The target is an RNA polymerase sigma-70 region 2 domain-containing protein from a Verrucomicrobiota bacterium.

Target sequence: MDNHEQFTRRWTEAQPIVAGYINAVVADFQEAEDLLQNVAVILLRKFPEYDAQRPFVAWAIGIAKREVLMARRHHARNFLCYPTIAMDNKNVIDNRGHR

Starting nanobody, numbered sequentially along the chain: QVKLEESGGGLVQAGGSLRLSCAASGSTDSLNSMGWFRQAPGKEREFVADIILDIGLIYYADSVKGRFTIYRDNYKNTVYLQMNSLKPEDTAVYYCNARDAETFDNYWGQGTQVTVSS

The two are predicted to dock like this:
Amino acid sequence: MDNHEQFTRRWTEAQPIVAGYINAVVADFQEAEDLLQNVAVILLRKFPEYDAQRPFVAWAIGIAKREVLMARRHHARNFLCYPTIAMDNKNVIDNRGHR
Amino acid sequence: QVKLEESGGGLVQAGGSLRLSCAASGSTDSLNSMGWFRQAPGKEREFVADIILDIGLIYYADSVKGRFTIYRDNYKNTVYLQMNSLKPEDTAVYYCNARDAETFDNYWGQGTQVTVSS
Repeated sequence: MDNHEQFTRRWTEAQPIVAGYINAVVADFQEAEDLLQNVAVILLRKFPEYDAQRPFVAWAIGIAKREVLMARRHHARNFLCYPTIAMDNKNVIDNRGHR
Repeated sequence: QVKLEESGGGLVQAGGSLRLSCAASGSTDSLNSMGWFRQAPGKEREFVADIILDIGLIYYADSVKGRFTIYRDNYKNTVYLQMNSLKPEDTAVYYCNARDAETFDNYWGQGTQVTVSS
């Protein structure tokens, strides 16, 4: 089984969990969909680096979390005039239409 | 920037129990997972258990399922490994591991020895 087939099987199982995570912490639907697509691309590109001893879902959620954190920093640089809604449970405030 | 401190190792008879603890300190907000690996003499380090911190999903190596339980204390950034029905094959140095989502760095504790006598 080649790398693409191995990746597809693992991603098919993981994708609903990763999507659920992103949707829980990213309020804007279109941004969440864009992030999910980006995560899938990154996972595919980095699949040769994946440690098979570790759970694939754990690795995929880690990459998703990184993408969410990067997106939050991008929004912070672009929206200095808006109130920041503080989140204590890791959910991030929407930034719809602010691009 | 993250420090991990393990405790709870020791010598026990086969069939016995131990509880390991791992406390994380420092910049923990970007951590994705915490868990345990182990390394027996002459063998490669192997995965034992993991918690995905943001969503609470737990994974175990097949060799420990049903005997080991990983759980966390949200208030103390502490992860525990309850090890029951211990076997001589469980003898190893147990390492706490935390993985950073931003940097992809692995943080490792110093290790704690678990020895299971027959």

Every structure and effect described here comes from computational prediction, and none is measured.

What happens when the binder takes the mutation I to Y at position 55, in CDR2? The variant is expected to be a much weaker binder. I55 rests against the target's Y21 and I61, whereas with Y55 the complex cannot be modelled reliably. A large, polar-tipped ring may fit this hydrophobic spot poorly. The starting design remains the parent sequence.

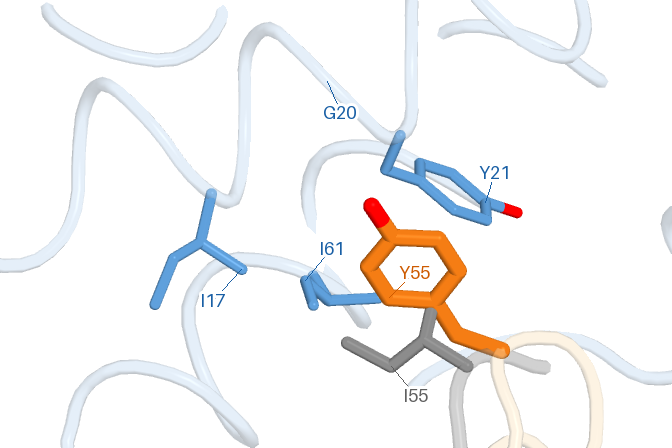
I to Y at position 55 near target I17, G20, Y21 and I61, with the old side chain gray, the new one orange and target residues blue. Each close-up shows one of several predicted models, with close polar atoms joined by dashes; the text goes by what most predictions agree on, which may be fewer bonds.

What does R to Q at position 99, in CDR3, do? It is expected to enhance affinity. The binder's R99 sits close to the target's R54, positive beside positive, while the neutral Q99 only grazes it. Relief of repulsion is a plausible reason in this setting. The variant becomes the parent sequence.

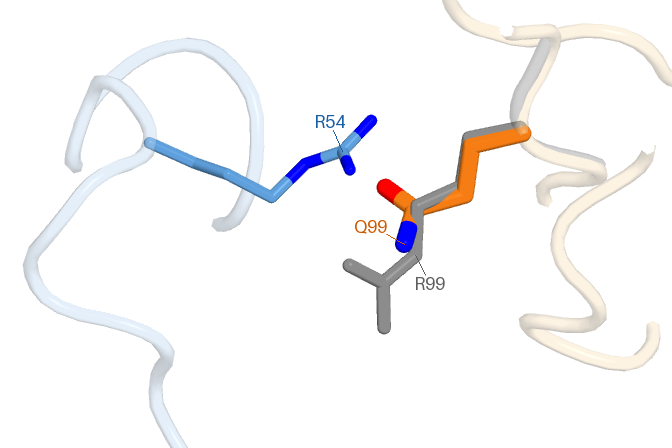
R to Q at position 99, with target R54.

How does CDR3 respond to E to M at position 102 together with N to D at position 106? The pair is expected to make a stronger binder. M102 gives up the salt bridge from E102 to the target's R73, but keeps the backbone hydrogen bond to R66 and extends its packing from L69 to R66 and M70. D106 turns a hydrogen bond with the target's R54 into a salt bridge. Broader hydrophobic contact and charge pairing could each help, though their shares cannot be separated. Both mutations carry forward.

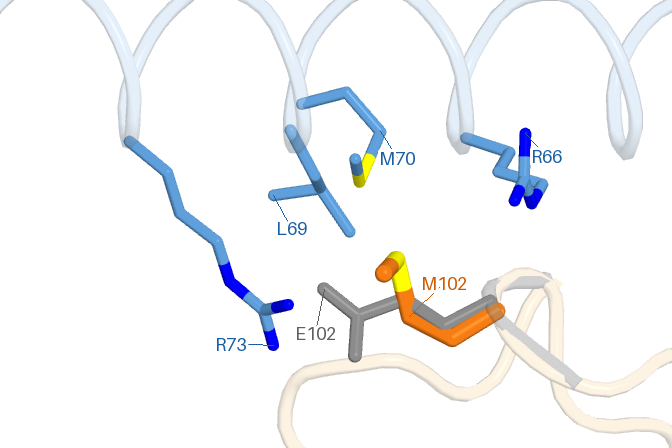
E to M at position 102, with target R66, L69, M70 and R73.

What about I to L at position 55? Predicted affinity is about the same. L55 lies against the target's Y21 and I61 just as I55 does, suggesting that either medium-sized aliphatic side chain suits the site. The parent sequence keeps I55.

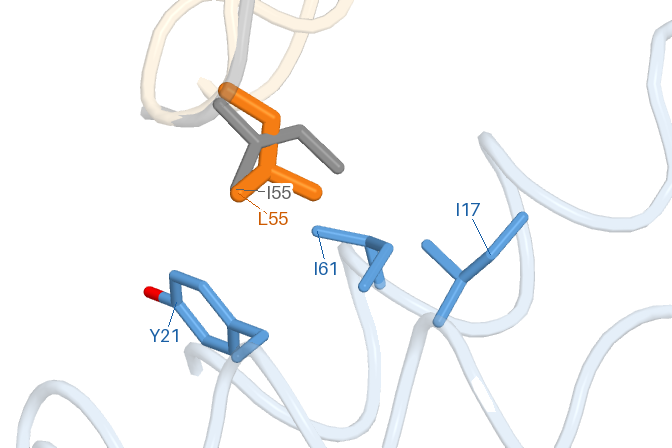
I to L at position 55, with target I17, Y21 and I61.

What follows from S to F at position 30 and L to I at position 31, both in CDR1? Together they are expected to reduce affinity. S30 only brushes the target's K65 and L69, while F30 settles against L69. The backbone hydrogen bond from position 31 to K65 survives. These contacts do not explain the loss, and neither mutation is kept.

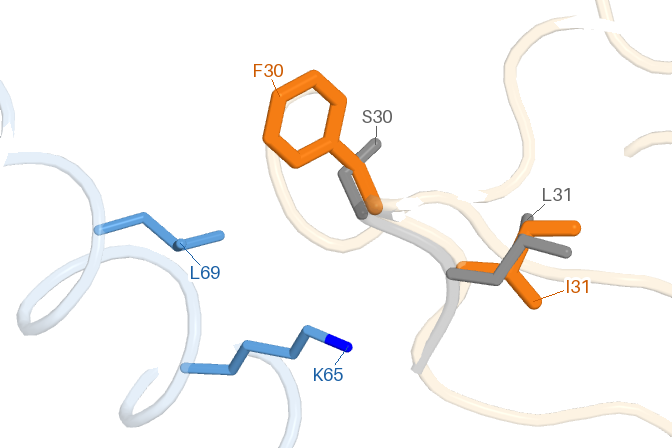
S to F at position 30 and L to I at position 31, with target K65 and L69.

How does I to L at position 52, in CDR2, fare? A weaker binder is expected. I52 nestles against the target's V57, A58 and I61, but L52 no longer reaches V57. The two residues are isomers, so the position of the branch seems to matter on this helical surface. I52 stays.

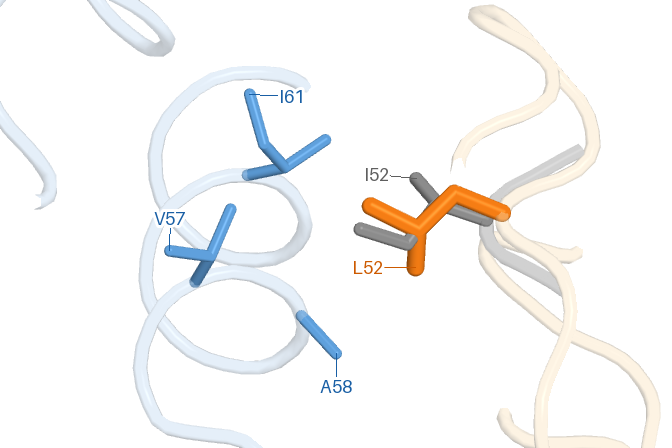
I to L at position 52, with target V57, A58 and I61.

What does L to I at position 31 do alone? It is expected to leave affinity essentially unchanged. Either residue hydrogen-bonds to the target's K65 through its backbone, which need not depend on side-chain shape. This points to F30, alone or in combination with I31, as the source of the earlier pair's loss. The parent sequence keeps L31.

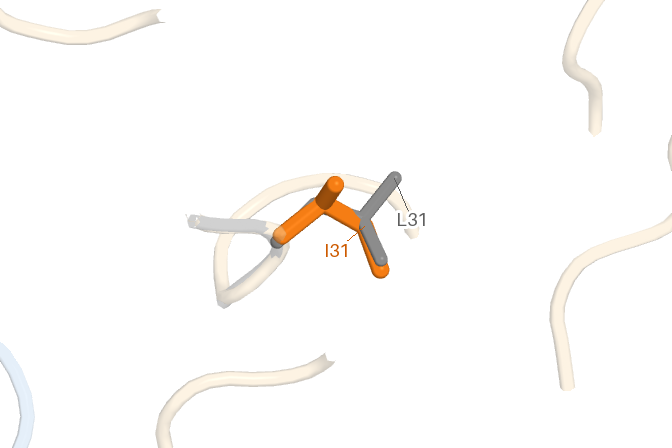
L to I at position 31, with no target residue close enough to be drawn.

What comes of S to N at position 33, in CDR1, with Q to R at position 99? This variant is expected to be a stronger binder, and it becomes the parent sequence. Neither S33 nor N33 touches the target consistently. Q99, which by this round hydrogen-bonds to the target's R54, gives way to an arginine that again puts like charges together. Meanwhile the binder's N32 regains a hydrogen bond to the backbone of target G62.

N33 may help position its neighbour, and the binder's D106, absent when R99 was first replaced, may soften the repulsion. Both ideas are inferences, and neither mutation can be credited alone.

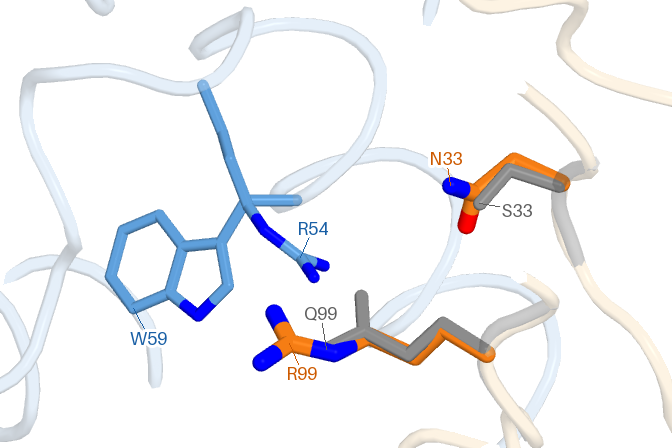
Q to R at position 99 and S to N at position 33, with target R54 and W59 and the old binder laid onto the new pose.

What is the effect of F to I at position 104, in CDR3? Little change in affinity is expected. The F104 ring lies across the target's W59, G62 and I63, while the smaller I104 makes only glancing contact with I63. That packing apparently contributes less than its extent suggests. The mutation is not adopted.

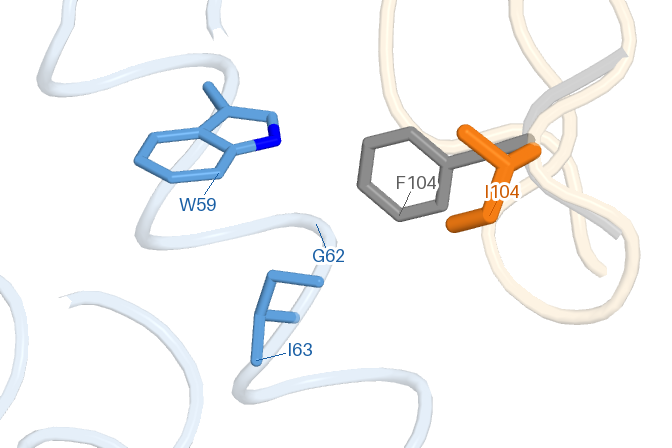
F to I at position 104, with target W59, G62 and I63.

How about S to D at position 30? The variant is expected to bind about as well as the parent sequence. Like serine, aspartate only skims the target's K65 and L69, and its negative charge forms no salt bridge with the lysine. S30 stays.

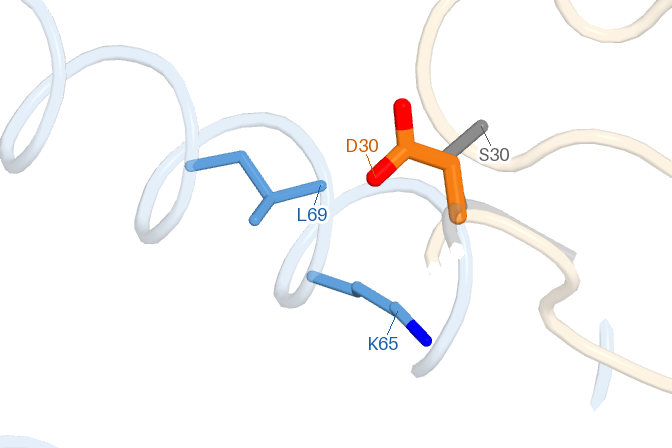
S to D at position 30, with target K65 and L69.

Where does I to P at position 55 lead? It is expected to reduce affinity sharply. P55 loses the packing against the target's Y21 and I61, and the disruption spreads. The binder's D54 loses its hydrogen bond to Y21 and its packing on K65, and the binder's D29 loses its backbone hydrogen bond to K65, although N32 gains a hydrogen bond to that lysine. Proline is short and constrains the backbone, so it may both vacate the hydrophobic spot and distort CDR2. The parent sequence stands.

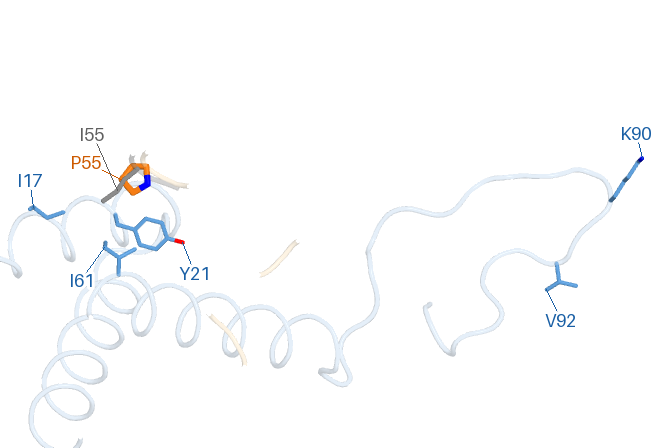
I to P at position 55, with target I17, Y21, I61, K90 and V92.

What happens with G to S at position 56, in CDR2, and F to E at position 104? The expected affinity hardly moves. Binder position 56 makes no lasting target contact with either residue. E104 trades the ring's packing on the target's W59, G62 and I63 for a salt bridge with its K46. The new charge pair might compensate, but the isoleucine variant already suggests that the ring is dispensable. Neither mutation is retained.

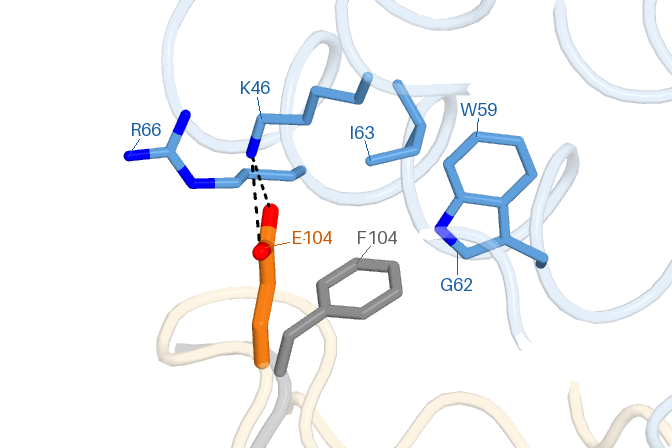
F to E at position 104, with target K46, W59, G62, I63 and R66.

What results from N to K at position 32, in CDR1, plus A to L at position 101, in CDR3? A far weaker binder is expected. N32 fits against the target's G62 and hydrogen-bonds to the backbone of A58 and G62, whereas K32 holds no stable contact. L101 touches G62 as well as K65, where A101 meets only K65. The pose shifts, and backbone hydrogen bonds vanish from binder D29 and L31 to target K65, and from binder F47 to target Q53. Losing the asparagine's amide or crowding the helix with longer side chains could be responsible. Both mutations are dropped.

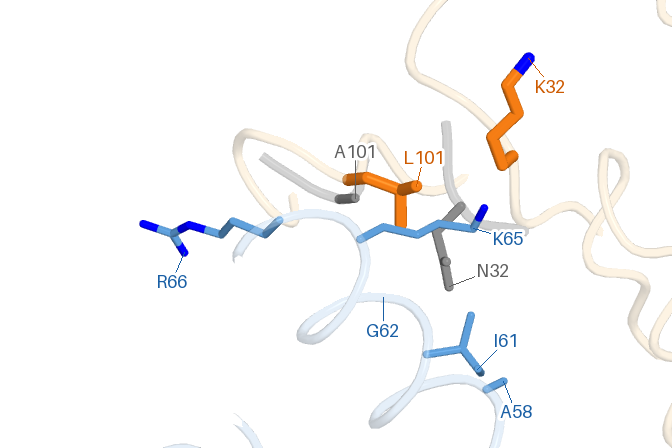
A to L at position 101 and N to K at position 32, with target A58, I61, G62, K65 and R66.

How does the binder take D to E at position 50, in CDR2, with N to Q at position 97, in CDR3? The combination is expected to reduce affinity. D50 lightly touches the target's P55 and A58, while E50 presses on P55. Q97 preserves the hydrogen bond from N97 to the target's R54. Each side chain grows by a methylene, which may strain the fit, but the contacts offer no clear explanation. The parent sequence is unchanged.

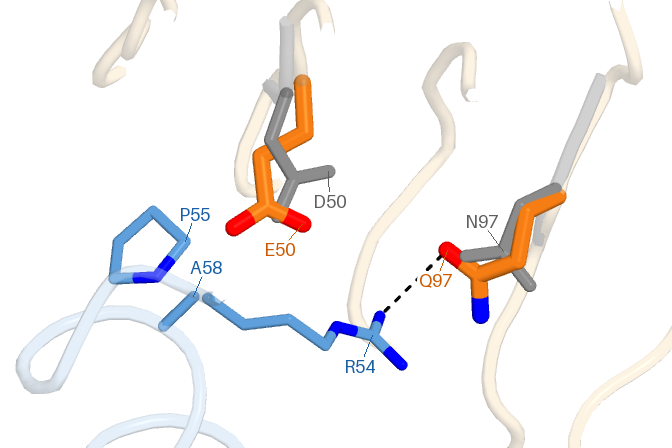
D to E at position 50 and N to Q at position 97, with target R54, P55 and A58.

What does L to M at position 57, in CDR2, bring? It is expected to give a comparable binder. Both side chains lean on the target's I17, which seems to accept a branched or an unbranched hydrophobic partner. L57 stays.

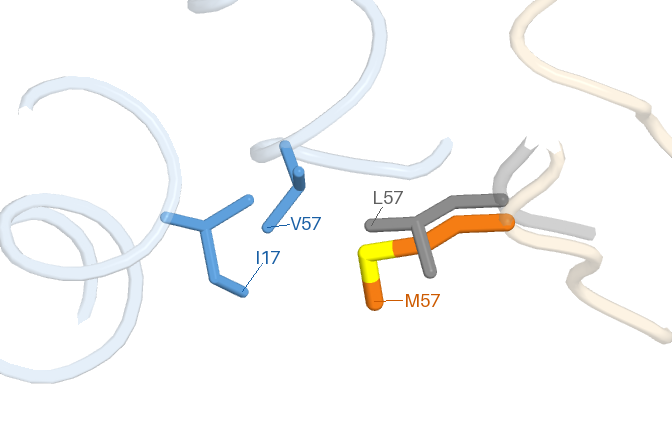
L to M at position 57, with target I17 and V57.

What about S to T at position 30? No appreciable change in affinity is expected. Despite its extra methyl group, T30 remains at the fringe of the target's K65 and L69, as S30 does. The mutation is not kept.

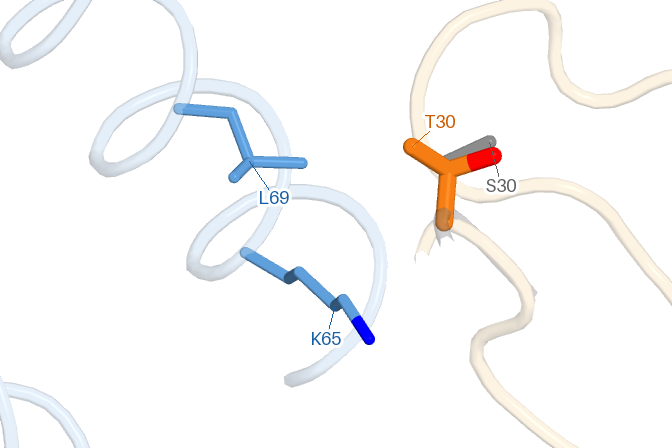
S to T at position 30, with target K65 and L69.

The best design overall comes from the eighth round and is expected to be a much stronger binder than the start, with a confidently predicted interface. It carries S to N at position 33, E to M at position 102 and N to D at position 106, while position 99 is back to arginine.

Final sequence: QVKLEESGGGLVQAGGSLRLSCAASGSTDSLNNMGWFRQAPGKEREFVADIILDIGLIYYADSVKGRFTIYRDNYKNTVYLQMNSLKPEDTAVYYCNARDAMTFDDYWGQGTQVTVSS

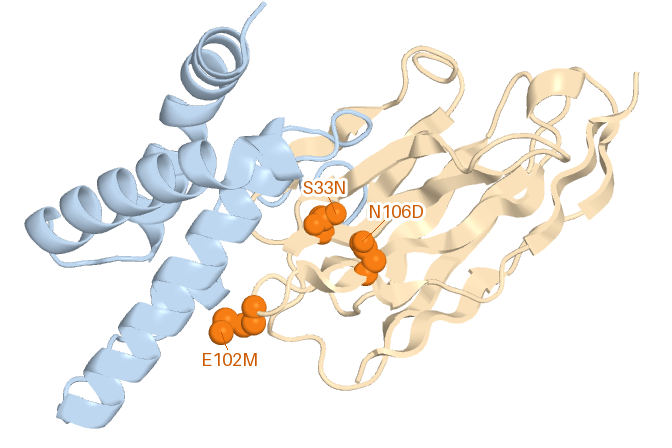
The whole final complex, with the target pale blue, the binder pale orange and side chains that differ from the start as orange spheres.

What, then, does this target want from a binder? The predictions favor medium-sized aliphatic side chains in CDR2: isoleucine at 52 against target V57, A58 and I61, isoleucine or leucine at 55 against Y21 and I61, and leucine or methionine at 57 against I17. Around these, the best design uses N32 to bond to the target's helix backbone, D54 to engage its Y21 and K65, and the backbones of D29 and L31 to hold K65. Framework residues F37 and F47, with Y59 of CDR2, cover the target's Q53 to P55 loop.

In CDR3, the predictions favor methionine at 102 against target R66, L69 and M70, combined with aspartate at 106, which joins N97 in holding target R54. The preference at binder position 99 appears to depend on the surrounding sequence, position 104 tolerates quite different side chains, and position 30 accepts small polar or acidic ones. The predictions argue against tyrosine or proline at 55, leucine at 52 and probably phenylalanine at 30, and against lengthening 32 and 101 together or 50 and 97 together.